# Fitting a nanobody to the helices of an HxlR regulator

Oily and acidic side chains lie close together on this helical site, posing a chemical problem: covering nonpolar surface is favorable, but burying a charge without a partner is costly. The target is a bacterial transcriptional regulator of the HxlR family, and the binder is a nanobody. All structures and binding outcomes here are computed predictions, not measurements.

Target sequence: MIKENLKKFELIEDCPVRSVLDRVGDKWSILVITILGECGTLRFNELNAVIGTISQKMLTVTLKTLEADGLISRKIYPQVPPRVEYSLTPLGESLLPAMSLLVDWALKNMPAIQASRKEYSQRKVLV

Starting nanobody: QVQLQESGGGLVQSGGSLRLSCAASRNMSGLFNQGWYRQAPGNQRELVASILGFGIEIYVDSVKGRFTISRDIAENTVYLQMNSLNPEDTAVYYCKGREFNSPGSEKYWGKGTQVTVSS

A model of the two together, with the target as the first chain:
Amino acid sequence: MIKENLKKFELIEDCPVRSVLDRVGDKWSILVITILGECGTLRFNELNAVIGTISQKMLTVTLKTLEADGLISRKIYPQVPPRVEYSLTPLGESLLPAMSLLVDWALKNMPAIQASRKEYSQRKVLV
Amino acid sequence: QVQLQESGGGLVQSGGSLRLSCAASRNMSGLFNQGWYRQAPGNQRELVASILGFGIEIYVDSVKGRFTISRDIAENTVYLQMNSLNPEDTAVYYCKGREFNSPGSEKYWGKGTQVTVSS
């Protein structure tokens, strides 16, 4: 009984939904997606300058991850020097409404979360 | 449907300042972007500045350090403070909003306000 339920949880761990949720929880991924959604197409240095606080190494990792997930496209124009551009795919664009729903939930519930955090901290101090 | 109303445009001498306002007819909710675009005669409409859903501010290079975008969510208003204006800033300035609360998102444009910078 219990081992059969654990095998079902193993299948859930490999669920594609979980990997997408990991992306939405990534600070840099959200910022890149939001910036590309507003600006359309940008080059690496333009993205780096807009974010301002991201290292080039972290931006590189973030862009590779988003490209691998099919959320952004990377286009190389064969000229001298080569021009490399990034933009959202239709899949990446479709993620923005889902993120907006989560933001709405967070904004609505933040007062309750903050009140709970305060109560928890005060109880720990008294113990 | 959101209606956007710009104000604060006008005539100013080179080196002067203007503050543009864009009032929205309702609060935008969730993830949304608000920004300013401008169009000079004979040119395409171009981005000037935008403030994104997570508060990131974007500026085109020609206005960095001179223009500041800000947002008052409680008043449903976005502002563009324009300092050190020069004649190249002369254009019709349009407010843009984009909500991501439905498939395909919704884009909203104001009617525009004229900014004229004299020598």

Numbering runs sequentially along each chain, without an antibody scheme. Mutations are always in the binder, and each variant is made from and compared with the incumbent, the best design so far.

## CDR2 and its surroundings

Problem: Binder I58, in CDR2, rests against target V50. What does I58P do?

Solution: Predicted binding is improved, and this variant becomes the incumbent. Proline keeps V50 and adds target C39. Binder F32 gains packing on target G37, E38 and L96, though binder N33 loses its hydrogen bond to E38. The rigid ring may favor a backbone shape that seats the nanobody better.

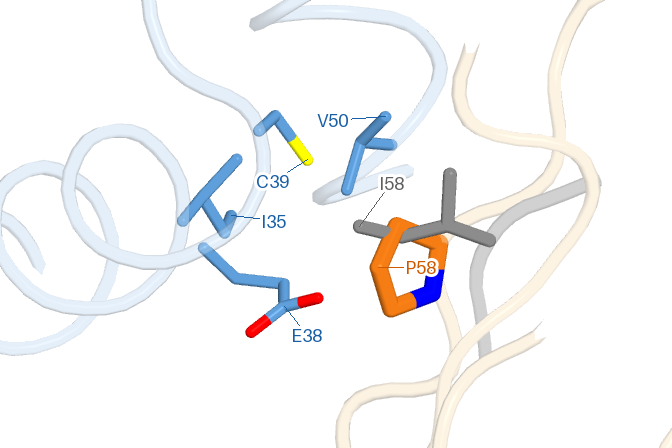
I58P beside target C39 and V50, with the old side chain gray, the new one orange and target residues blue. Here and below, any dashes link polar atoms that lie close in one sampled model; a bond that most other predictions lack is treated as absent in the text.

Problem: Binder F54 lies on target I30 and V103, while its CDR2 neighbor E57 has no steady contact. How does F54L+E57I fare?

Solution: It is predicted to bind far worse, and no reliable pose emerges. A smaller side chain at 54 may leave a gap in this version of the loop, but neither mutation is isolated.

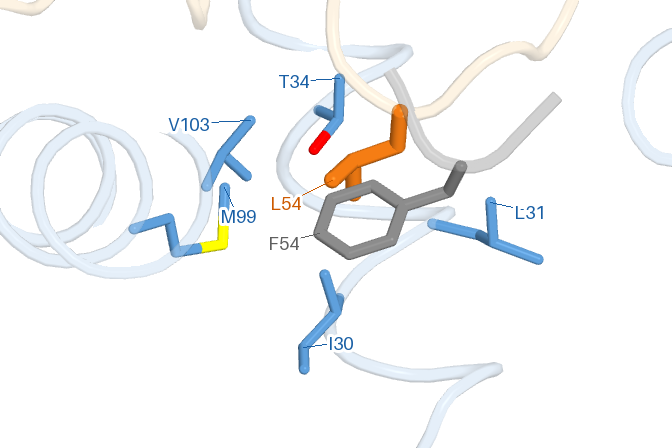
F54L near target I30, L31 and V103.

Problem: Binder I56, also in CDR2, packs against target L31 and I35. What follows from I56T?

Solution: Predicted binding is sharply reduced, with no dependable placement. Threonine keeps the branching but is shorter and more polar, so this incumbent may rely on isoleucine's nonpolar contact.

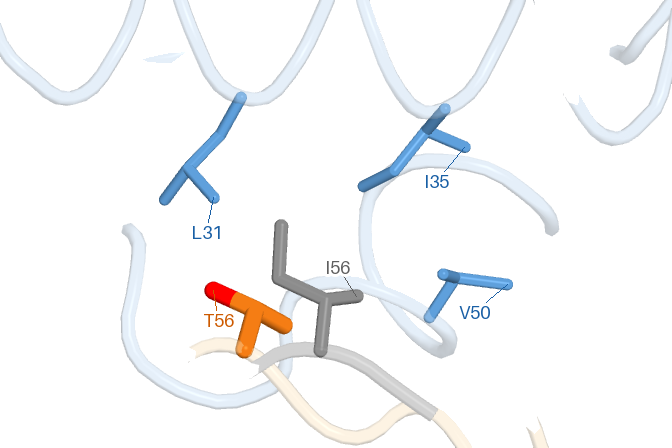
I56T near target L31, I35 and V50.

Problem: What about I56L, which offers target L31 and I35 an isomer of the same side chain?

Solution: It comes out behind in the prediction. Leucine reaches both residues, but binder L31 loses target T34, and binder F32 loses target G37 and E38. The different branching may shift how CDR1 sits.

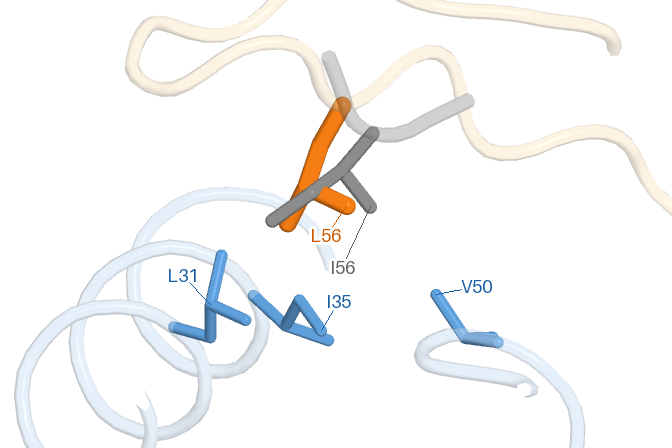
I56L near target L31, I35 and V50.

Problem: Binder N33 in CDR1 and G53 in CDR2 lack steady contacts, while F54 covers target I30 and V103. What is the effect of N33S+G53Q+F54L?

Solution: The combination is predicted to strengthen binding and is carried forward. S33 hydrogen-bonds to target E38. Q53 bonds to the side chain and backbone of target S100 and packs against S100 and V103, while L54 meets target L31 and V103.

The new polar contacts plausibly outweigh the costs: binder G30 loses its backbone bond to target D104, binder L31 loses target T34 and M99, and binder D61 approaches the like-charged target E46. No single mutation can take the credit, but leucine evidently can fit at 54.

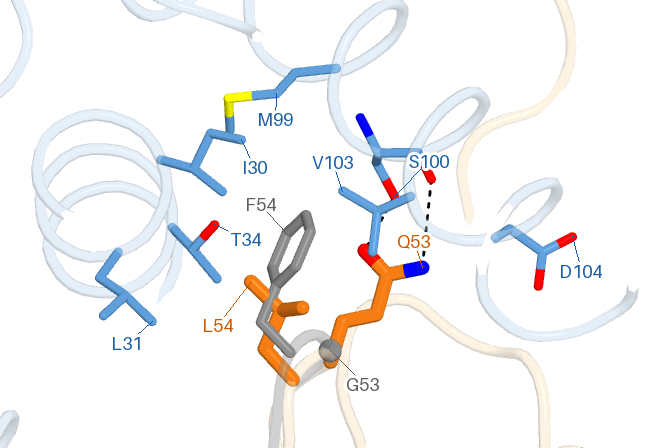
F54L and G53Q near target L31, S100 and V103.

## Around the target's E38

Problem: Binder L52 in CDR2 packs on target T34, I35 and E38. In CDR3, K96 forms a salt bridge with E38, and R98 bonds to the backbone of target G37. How does L52T+K96S+R98V compare?

Solution: It falls far behind in the prediction and has no convincing pose. Nonpolar bulk, a charge partner and a hydrogen-bond donor are removed together, and any of these losses could matter.

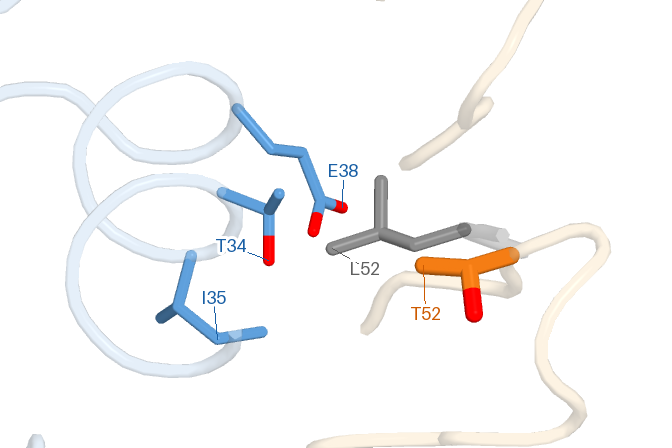
L52T near target T34, I35 and E38.

Problem: Binder S33 bonds to target E38, and R98 to the backbone of target G37. What happens with S33G+R98S?

Solution: Predicted binding is greatly reduced. G33 only grazes E38, although S98 now bonds to it and binder K96 gains a bond to its backbone. Binder Q53 loses its packing and backbone bond at target S100. The new bonds apparently fail to compensate, even with the D61 repulsion gone.

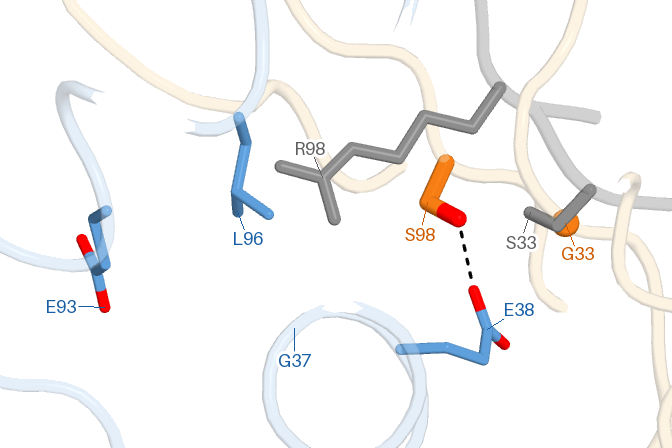
R98S and S33G near target G37 and E38.

Problem: Binder S33 bonds to target E38, L52 covers target T34, I35 and E38, and L54 meets target L31 and V103. What does S33Y+L52Y+L54I do?

Solution: It is predicted to bind much worse, and its placement is uncertain. Two tyrosines may crowd the space around E38, though the altered branching at 54 could also contribute.

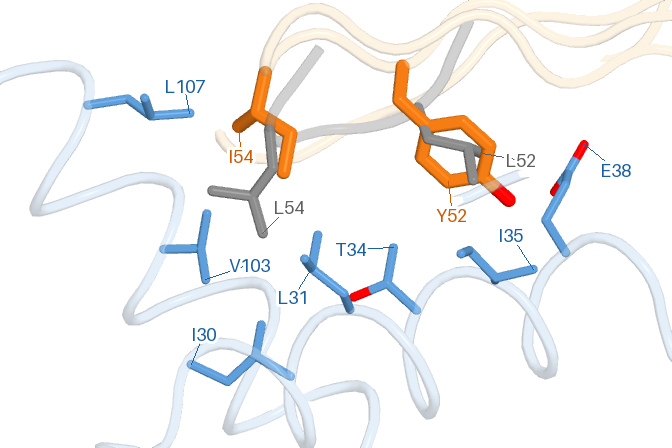
L52Y and L54I, laid onto the incumbent's pose, near target L31, I35, E38 and V103.

Problem: Binder S33 pairs with target E38, and Q53 with target S100 and V103. Binder F100, in CDR3, lies across target L96, P97 and S100. How does S33R+Q53N+F100N fare?

Solution: Predicted binding drops steeply, leaving no trustworthy pose. Arginine may be too large at 33 despite its complementary charge, N53 may fall short of S100, and N100 gives up a broad nonpolar face. These explanations cannot be separated.

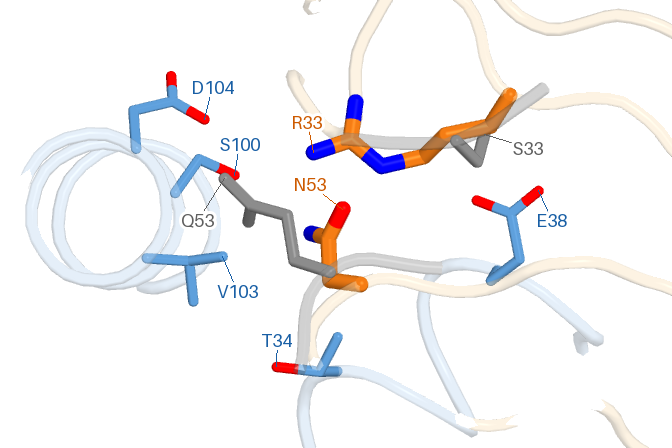
Q53N and S33R near target E38, S100 and V103.

## The hydrophobic contacts of the loops

Problem: Binder I56 still packs on target L31 and I35, and E57 has no steady partner. What does I56T+E57I do to the present incumbent?

Solution: It comes out ahead in the prediction, and both mutations are kept. T56 only brushes target L31, I35 and V50, and I57 makes no steady contact, so the contacts do not explain the gain. Each mutation appeared earlier in a variant that fell far behind, suggesting that their effects depend on the surrounding loop.

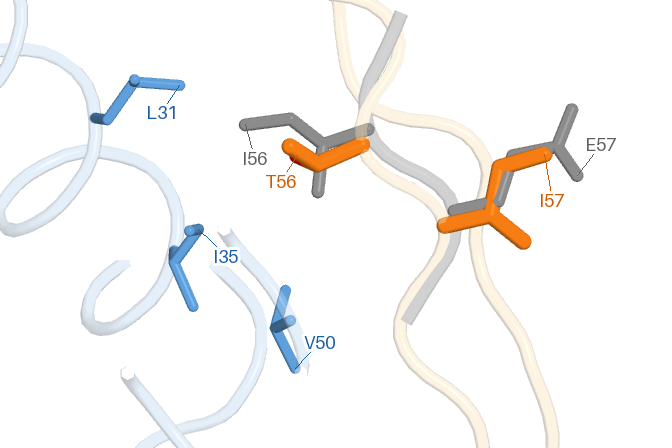
I56T and E57I near target L31, I35 and V50.

Problem: Binder G30, in CDR1, skims target D104, and F100 covers target L96, P97 and S100. What is the result of G30Y+F100I?

Solution: The pair is predicted to weaken binding greatly. Y30 reaches target K108 and I100 keeps phenylalanine's partners, but binder Q53 loses its bond to the backbone of target S100. Either mutation might disturb the fit along this helix.

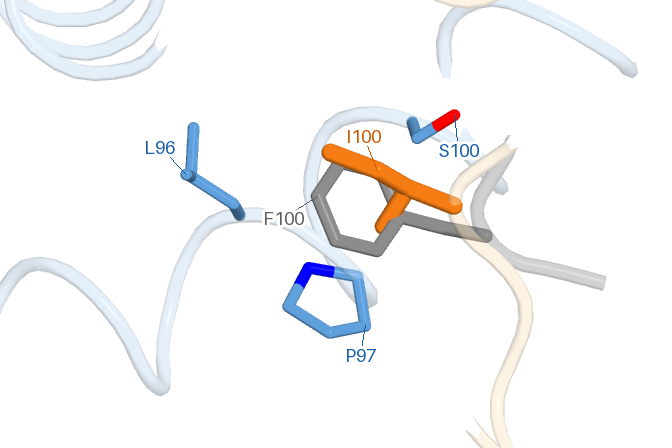
F100I near target L96, P97 and S100.

Problem: Binder F32, in CDR1, packs against target T34, E38 and L96, and P58 against target C39 and V50. How does F32S+P58I compare?

Solution: It is predicted to bind far worse, with no credible pose. Reversing the beneficial proline mutation probably contributes, and serine cannot fill the space of an aromatic ring.

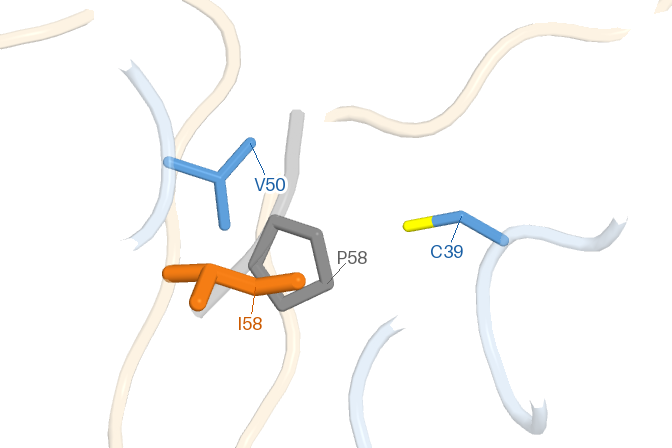
P58I near target C39 and V50.

## CDR3 beside the target's G37

Problem: Binder R98 bonds to the backbone of target G37, while P103, also in CDR3, has no steady contact. What does R98W+P103S do?

Solution: Predicted binding is improved, making this the incumbent. W98 packs on G37, whose lack of a side chain may let a flat ring lie close to the helix. S103 gains no steady partner, but could alter the loop's shape. Binder L54 adds target I30, while binder F32 and S33 lose packing on target E38.

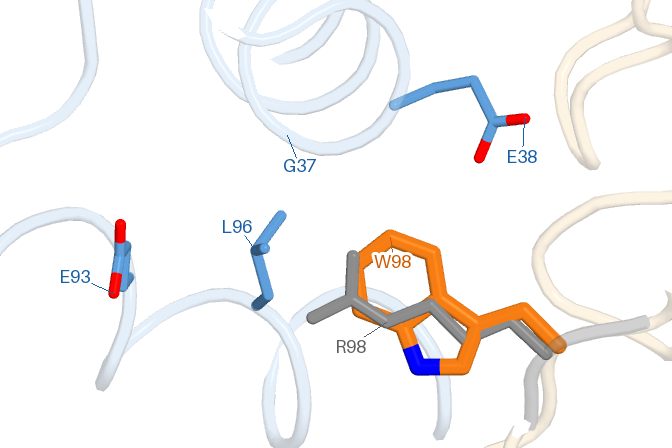
R98W near target G37, E38, E93 and L96.

Problem: Binder G30 skims target D104, W98 rests on target G37, and S105 in CDR3 has no steady contact. What follows from G30N+W98R+S105E?

Solution: Predicted binding is essentially unchanged, so the incumbent stays. N30 grazes target D104, L107 and K108, and E105 finds no steady partner. R98 regains the G37 backbone bond and forms a salt bridge with target E38, while binder Y37 and K96 lose their bonds to E38. Binder S33 and L52 gain some packing. These exchanges may roughly cancel.

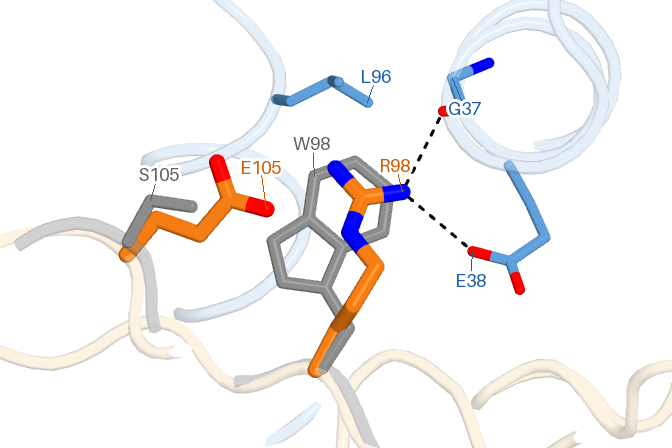
W98R and S105E with target G37, E38 and L96.

Problem: Binder M28, in CDR1, has no steady contact, G30 skims target D104, and W98 rests on target G37. How does M28L+G30N+W98R fare?

Solution: It comes out behind in the prediction. L28 has no steady contact, N30 only brushes D104, and binder S33 regains packing on target E38. R98 bonds to the G37 backbone but makes no salt bridge, which may leave the loss of tryptophan uncompensated. The other mutations could also matter.

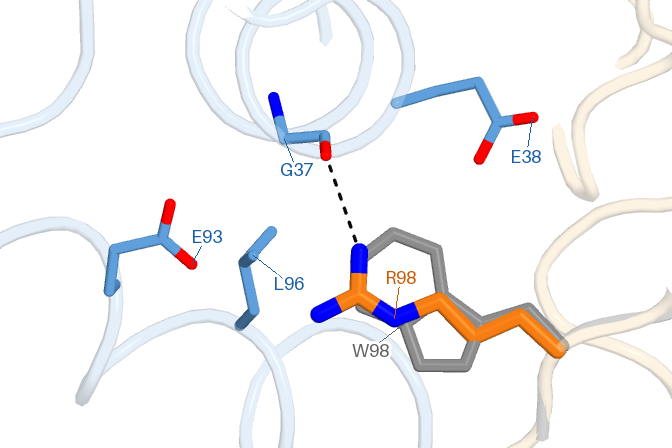
W98R near target G37, E38, E93 and L96.

## What this target asks of a binder

The best design carries N33S+G53Q+F54L+I56T+E57I+I58P+R98W+P103S. It is predicted to bind far better than the starting nanobody, and its modelled interface is confident.

Final nanobody: QVQLQESGGGLVQSGGSLRLSCAASRNMSGLFSQGWYRQAPGNQRELVASILQLGTIPYVDSVKGRFTISRDIAENTVYLQMNSLNPEDTAVYYCKGWEFNSSGSEKYWGKGTQVTVSS

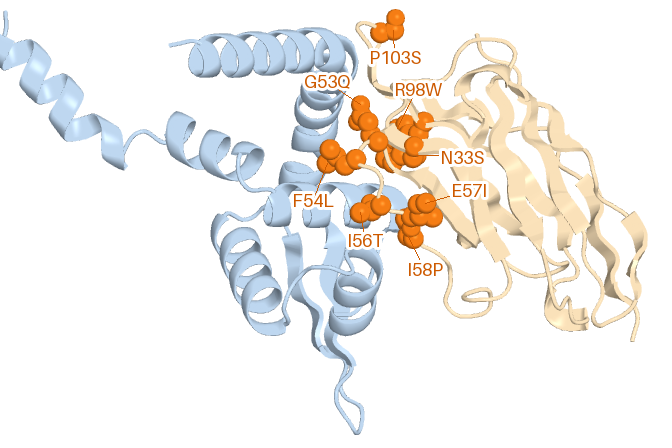
The final complex, with the target pale blue, the binder pale orange and side chains that differ from the start as orange spheres.

The predictions favor polar partners around target E38, supplied by binder S33, Y37, S50 and K96, and a glutamine at binder position 53 long enough to bond with target S100.

Around these, they favor fitted nonpolar side chains. Binder F32 covers target T34 and L96, L52 meets target I35, L54 meets target I30, L31 and V103, and F100 lies across target L96 and P97. Proline at binder position 58, against target C39 and V50, is the only gain isolated by a single mutation. Tryptophan at 98 suits target G37, although arginine holds level in one combination. Threonine at 56 is favored only in the later background, together with I57.

The predictions argue against leucine at binder position 56. More tentatively, since these mutations came in groups, they discourage bulky residues at 30 and 33, replacing L52, F32 or F100, shortening Q53, and stripping target E38 of its partners.